The target was the ribonuclease P protein component from Candidatus Woesebacteria, or possibly one domain of it: MTLGRQFTLKKTTEFKEVIKNGKKLNSDSFIFYYLKSADQSNSRFGFIISKKVSNKASLRNRSKRAMSEAVRRIAFTIENPVDCVFVAKSDIIKKYTSDLIHETESIFEKAKLVSK

The starting design was a 93-residue minibinder: SNDVLFYDVPPEALKSKKLFTKALKEAVDEAKSEGKKEIWIMVKEKNVKLAKKLIGELGLSADEGDMGSDDYEKYVILNIEMHFNFEEEFNNQ

The site on the target took in the loop from L9 to K11, the helical residues T12, F15, K16, I19 and K20, and a strand from G46 to S50, with K24, Y33 and V87 on other strands. Target K51, K52, R60 and K64 completed a surface that mixed hydrophobic side chains with plenty of positive charge. All the structures and binding effects here were computed, and none was measured. Every substitution was in the binder, and "the parent" means the best design up to that trial.

With D8→R, D66→F and S69→I, the predicted affinity for the target fell. This first trial removed acids from the binder's first and third strands and put a branched hydrophobe in the loop after the third. Neither the starting design nor the variant could be placed on the target with confidence, so no contact could explain the drop.

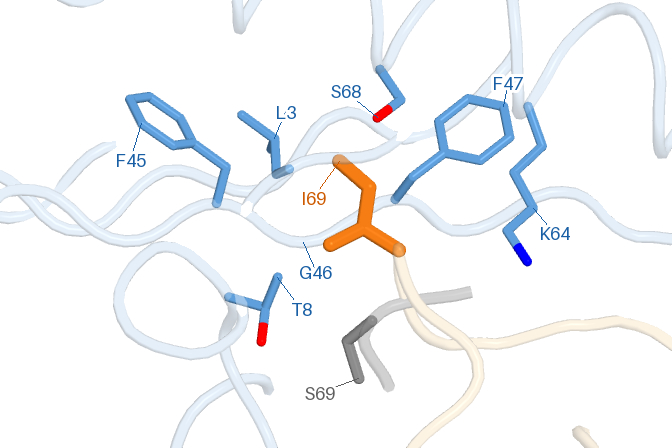
Binder S69→I near target F45, G46, F47 and K64, with the old side chain gray, the new one orange and the target's residues blue. These views use one predicted model apiece and draw its polar contacts as dashes; only those that persist from model to model count as bonds in the text.

When D8→N, E64→Q and I77→N were introduced in trial 2, the modelled complex was weaker. Two strand acids became amides, and the fourth strand lost a hydrophobe. Giving up negative charge might have hurt against such a basic target, but with no reliable pose that was only a guess.

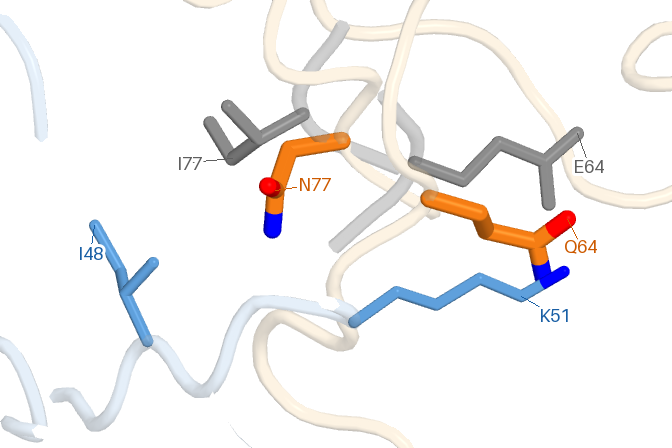
Binder E64→Q and I77→N, with target I48 and K51.

Trial 3, with S1→A, D63→E and M67→Q, was flagged by the prediction as probably looser than the parent. It changed the N-terminus, lengthened an acid on the third strand and made a nearby methionine polar. The binder's placement remained uncertain.

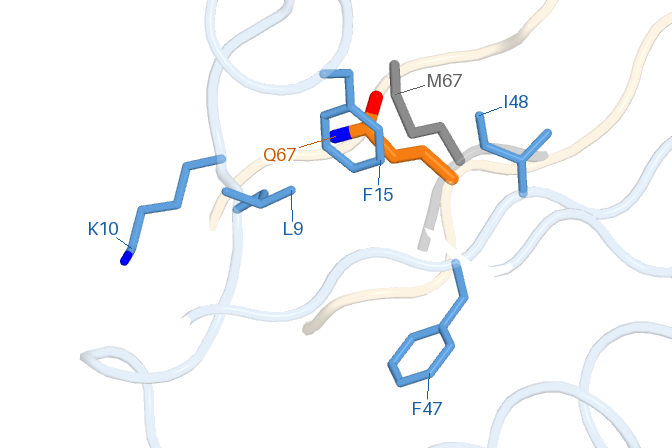
Binder M67→Q beside target L9, F15, F47 and I48.

As a variant of the parent, M67→E with D70→L and Y72→W was computed to be a weaker binder in trial 4. An acid left the loop for the third strand while the loop gained hydrophobic bulk, and the complex stayed unresolved.

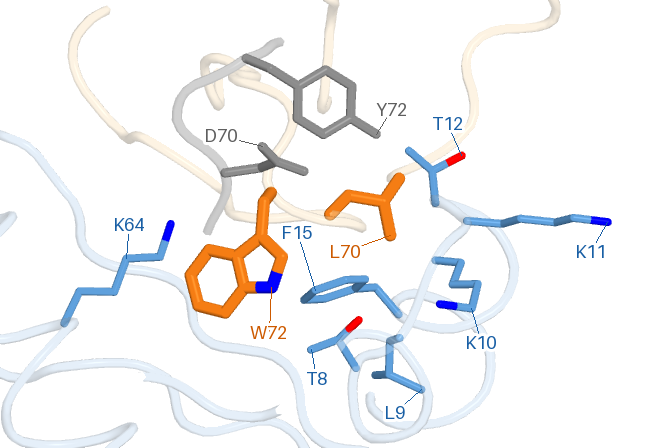
Binder D70→L and Y72→W near target K10, K11, T12 and F15, with the old binder superimposed on the new pose.

Against the target, the F6→K, Y75→Q and I77→L variant of trial 5 was predicted to perform worse than the parent. The first and fourth strands each traded an aromatic ring for a polar side chain. There were no trustworthy contacts to say which change mattered.

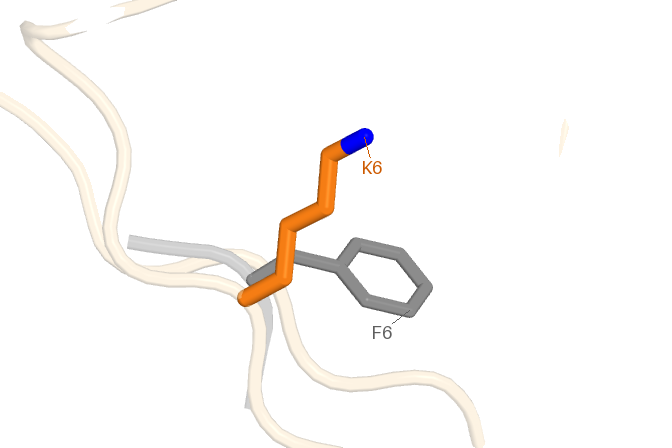
Binder F6→K, with the old binder superimposed on the new pose and no target residue near enough to draw.

Once D70→E, D71→E and E81→D were made in trial 6, binding was expected to stay about level. All three kept their charge and changed length by one methylene. The binder still had no settled position, and the parent was retained.

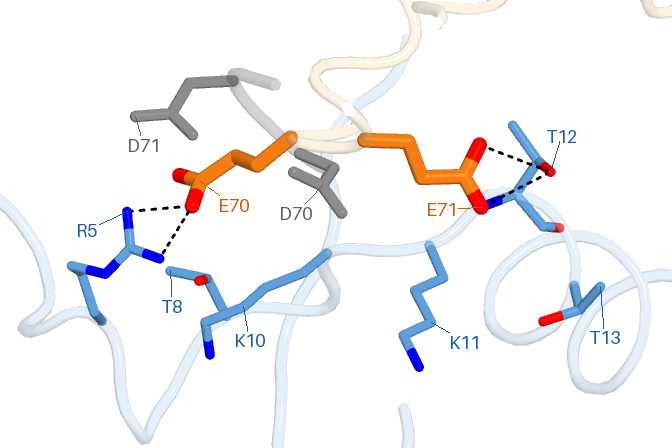
Binder D70→E and D71→E near target K10, K11 and T12, with the old binder superimposed on the new pose.

With F6→Y, E64→D and G65→V in trial 7, the computed affinity fell. The first strand gained a hydroxyl, while the third got a shorter acid and a β-branched side chain in place of glycine. Valine generally suits strands, but this combination yielded no dependable pose.

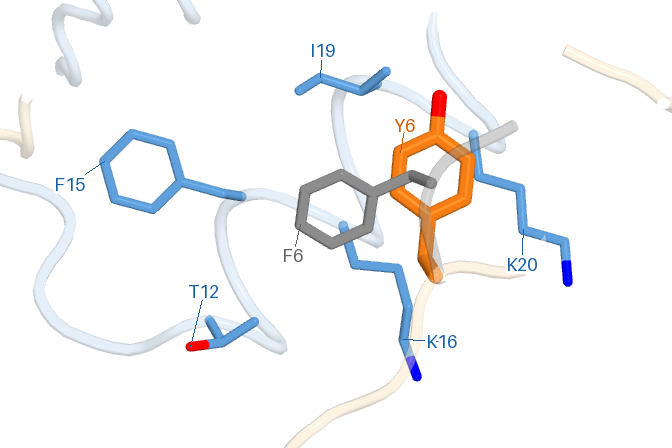
Binder F6→Y with target T12, F15, K16, I19 and K20.

When F6→D, M42→V and I77→V were introduced in trial 8, the complex was predicted to be weaker. Three strand positions lost hydrophobic bulk and one became acidic. The docking was again too uncertain to supply a reason.

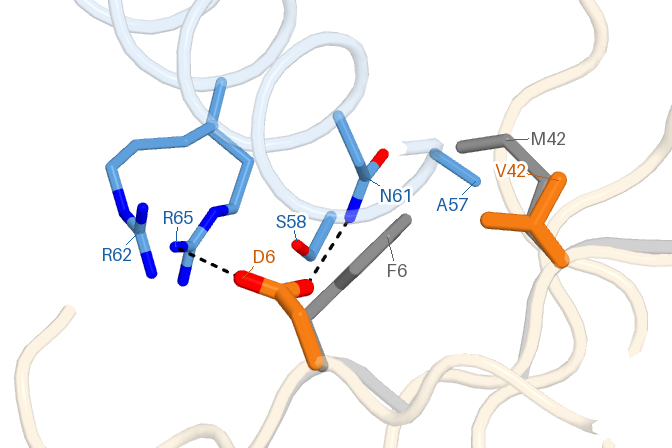
Binder F6→D and M42→V with target N61, R62 and R65, the old binder superimposed on the new pose.

The F6→E, D71→W and Y75→A set in trial 9 was modelled as probably looser than the parent. It removed two aromatic rings from the strands and added one to the loop, without producing an interface firm enough to interpret.

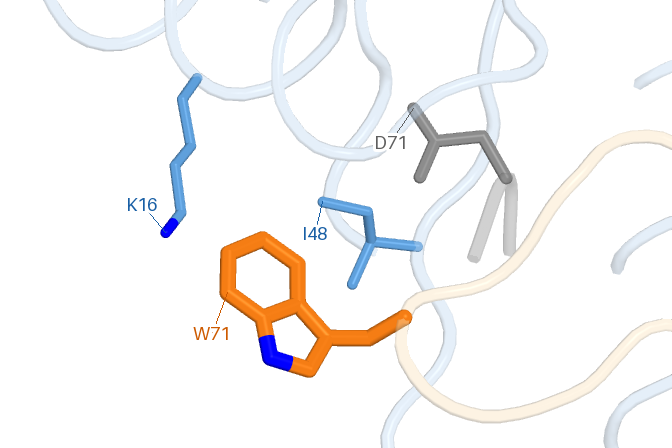
Binder D71→W near target K16 and I48, with the old binder superimposed on the new pose.

In trial 10, the variant carrying E38→K, S69→Y and Y72→L was predicted to be a weaker binder. It reversed a charge on the second strand and changed where the loop carried its tyrosine. With no credible pose, the cause was unknown, and the starting design remained the parent.

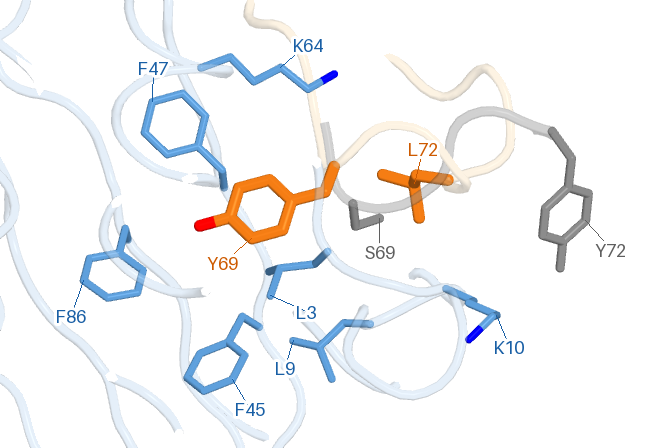
Binder S69→Y and Y72→L with target L9, K10, F45, F47 and K64.

Against the target, the E26→K, G65→M and S69→L variant of trial 11 was predicted to perform far better than the parent, and it became the new parent. A well-defined pose now appeared. Binder M65, on the third strand, packed against target I48 and S50, where glycine would have had no side chain to offer. Binder L69, in the following loop, lay against target F45, G46, F47 and S68. Binder K26, on the second helix, made no consistent contact with the target.

Between those two hydrophobes, the binder's backbone paired with the target's strand, with hydrogen bonds from binder D66 to target I49 and from binder G68 to target F47. Binder E64 added another to target K51. A reasonable inference was that M65 and L69 anchored this pairing, although no substitution was isolated and an indirect effect of K26 could not be excluded. Hydrophobicity alone was no guarantee, since valine at 65 and isoleucine or tyrosine at 69 had all appeared in variants with weaker predicted binding.

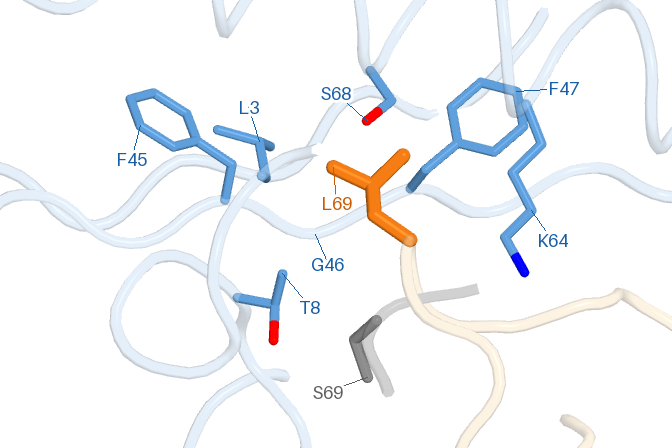
Binder S69→L with target F45, G46, F47 and S68.

Once E64→Q, D66→M and M67→L were made in trial 12, binding was expected to decrease sharply relative to the parent. Binder E64 and D66 had formed salt bridges with target K51 and R60, respectively. Binder Q64 kept only a neutral hydrogen bond to that lysine in place of its bridge, and M66 merely packed against the arginine. Both backbone hydrogen bonds survived, and binder L67 touched target I48 as well as the F15 that methionine had reached. The extra packing perhaps could not make up for losing two charge pairs at once, though a poor fit of M66 or L67 was also possible.

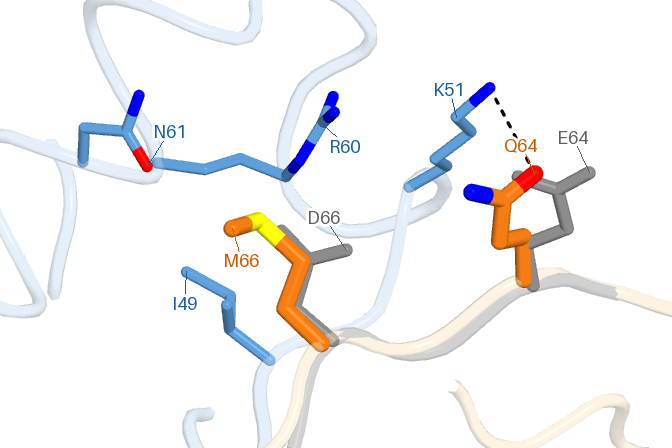
Binder D66→M and E64→Q with target I49, K51 and R60.

With D8→V, M42→R and E81→D in trial 13, the predicted affinity fell steeply. Binder D8 had formed a salt bridge with target K16, whereas V8 only grazed target T12. Shortening the acid at binder 81 broke its bridge to target K52. Binder R42, on the second strand, kept methionine's contact with target T12 and added a hydrogen bond, but it brought positive charge to a lysine-rich helix. Binder F6 also lost target I19, and binder L69 moved from target F45 and G46 toward F15. Poorer charge matching was a plausible cause, though it could not be pinned on one substitution.

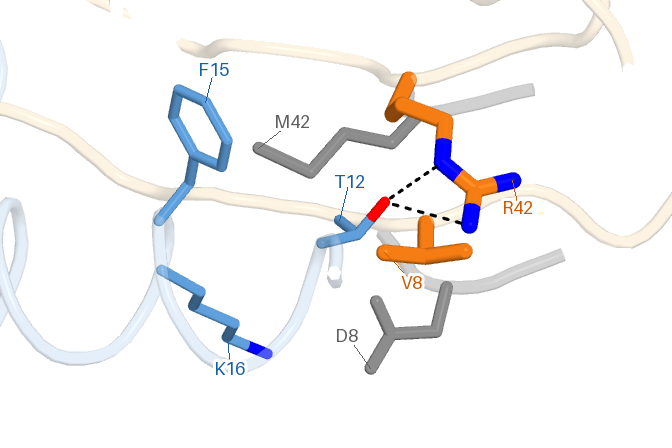
Binder M42→R and D8→V with target T12, F15 and K16.

When M42→S, G68→T and Y75→R were introduced in trial 14, the modelled complex was tighter, and all three were carried forward in the new parent. Binder G68 had held target F47 through a backbone hydrogen bond alone. T68 kept that bond, added a side-chain hydrogen bond to the same residue's backbone and packed against it. Threonine offers a hydroxyl, a methyl and a preference for extended backbone, all of which could suit the end of a strand pairing.

Binder S42 only brushed target T12, where methionine had packed, and binder R75 rested on T12 as tyrosine had. Elsewhere, binder F6 gained target T12, binder M67 gained target I48, and binder L69 gained target K10 while leaving F45 and G46. Binder D66 stopped packing on target I49. T68 offered the most direct explanation, but the room freed at 42 or the change at 75 might also have helped.

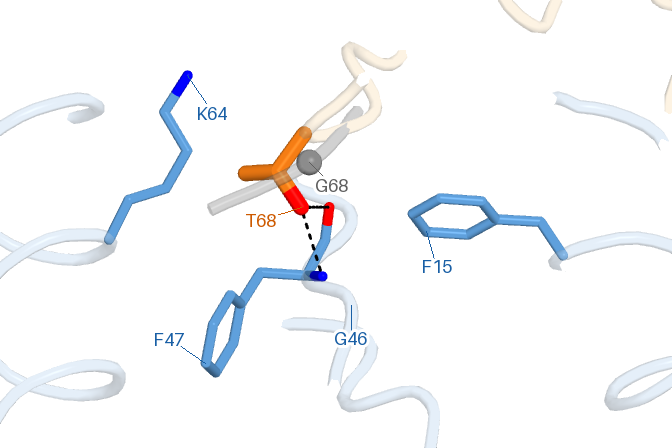
Binder G68→T with target F15, G46, F47 and K64.

The S42→M, D66→Y and M67→D set in trial 15 was flagged by the prediction as probably much looser than the parent. Binder M67 had nestled among target T12, F15 and I48, while D67 reached only F15 and put a charge in a largely nonpolar spot. Binder Y66 kept the backbone bond to target I49 but replaced the R60 salt bridge with packing on target K51 and R60. The restored binder M42 contacted target T12 and F15.

The pose shifted, too. Binder T68 lost its side-chain bond to target F47 while gaining a backbone bond to target K64, and binder L69 swapped target K10 and K11 for F45. I would suspect the aspartate at 67, though the revert at 42 and the tyrosine at 66 were never tested apart from it.

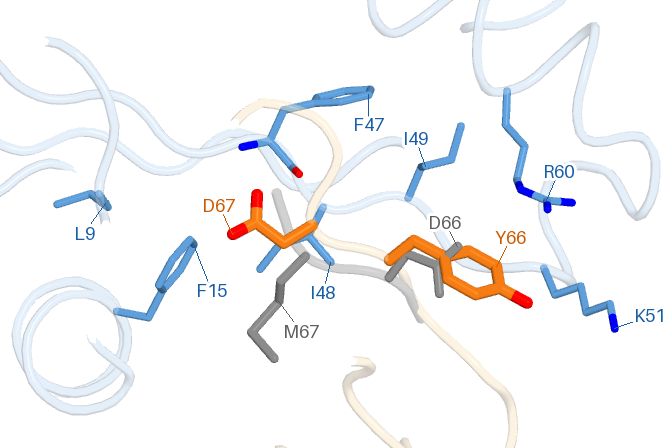
Binder D66→Y and M67→D with target F15, I48, I49, K51 and R60.

As a variant of the parent, N2→D with F6→R and S42→F was computed to be a far weaker binder in trial 16. Binder N2 had hydrogen-bonded to the backbone of target I19 and K20. Aspartate lacks the amide donor, and D2 made no lasting contact. Binder F6 had covered target T12, K16 and I19, whereas R6 scarcely reached target K20.

Binder F42 packed on target T12 and K16, more than serine had managed, but its neighbors lost ground. Binder V4 came off target I19, binder W40 off target I48 and binder M67 off target T12, while binder R75 ended up near the like charge of target K16. The hydrophobic cover over the target's helix seemed to have loosened, whether from losing the ring at 6, crowding at 42 or losing the hold at 2.

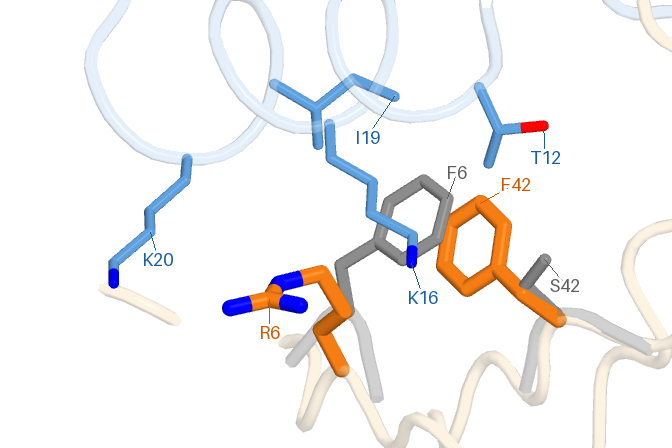
Binder F6→R and S42→F with target T12, K16, I19 and K20.

Against the target, the D3→E, D8→E and D66→Q variant of trial 17 was predicted to perform about on par with the parent, which was kept. Binder E3 preserved the salt bridge to target K24. Binder E8 lost the one to target K16 and only skimmed target T12 and T13. Binder Q66 lost the one to target R60 but kept its backbone bond to target I49. Two salt bridges thus went at little apparent cost, suggesting that their loss alone did not explain the large drops in trials 12, 13 and 15.

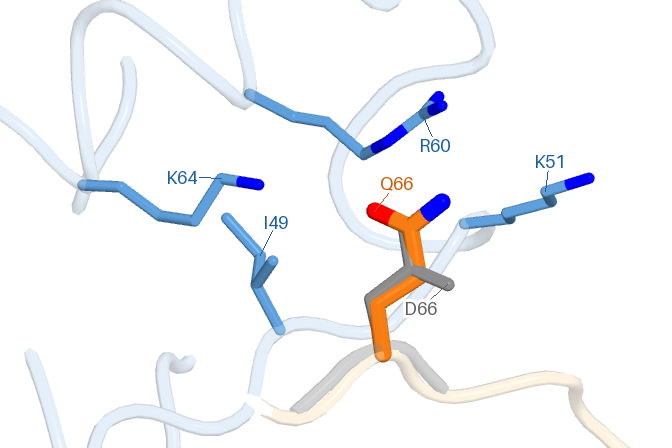
Binder D66→Q with target I49, K51, R60 and K64.

The best design overall came from trial 14 and carried E26→K, M42→S, G65→M, G68→T, S69→L and Y75→R. It had a confidently modelled interface and was predicted to bind far better than the start. Its sequence was: SNDVLFYDVPPEALKSKKLFTKALKKAVDEAKSEGKKEIWISVKEKNVKLAKKLIGELGLSADEMDMTLDDYEKRVILNIEMHFNFEEEFNNQ

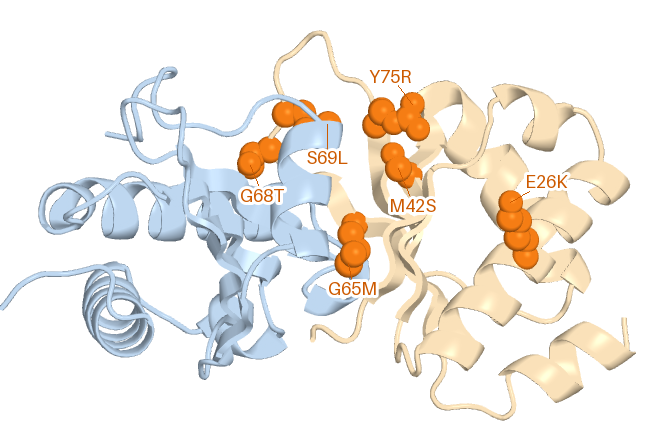
The whole final complex, with the target pale blue, the binder pale orange and the side chains that differ from the start as orange spheres.

For this target, the predictions favored a binder that paired its backbone with the target's strand, with binder 64, 66 and 68 bonded to target K51, I49 and F47. They favored flexible hydrophobes along that stretch: binder M65 on target I48 and S50, binder M67 among target T12, F15 and I48, and binder L69 against target K10, K11 and F15. A small hydroxyl-bearing residue, threonine, suited 68. Binder V4, F6 and W40 extended the nonpolar cover over target I19, with a small serine at 42.

Around that core, the favored design was polar and largely acidic. Binder D3 met target K24, binder D63 met target K52 and binder E64 met target K51, while binder N2, D70 and E73 hydrogen-bonded at the margins. The salt bridges from binder 8 and 66 looked dispensable when those side chains stayed polar. The predictions argued against charge at binder 6 or 67, large hydrophobes at 66, and arginine or phenylalanine at 42, with the caveat that each was only ever tried alongside other substitutions.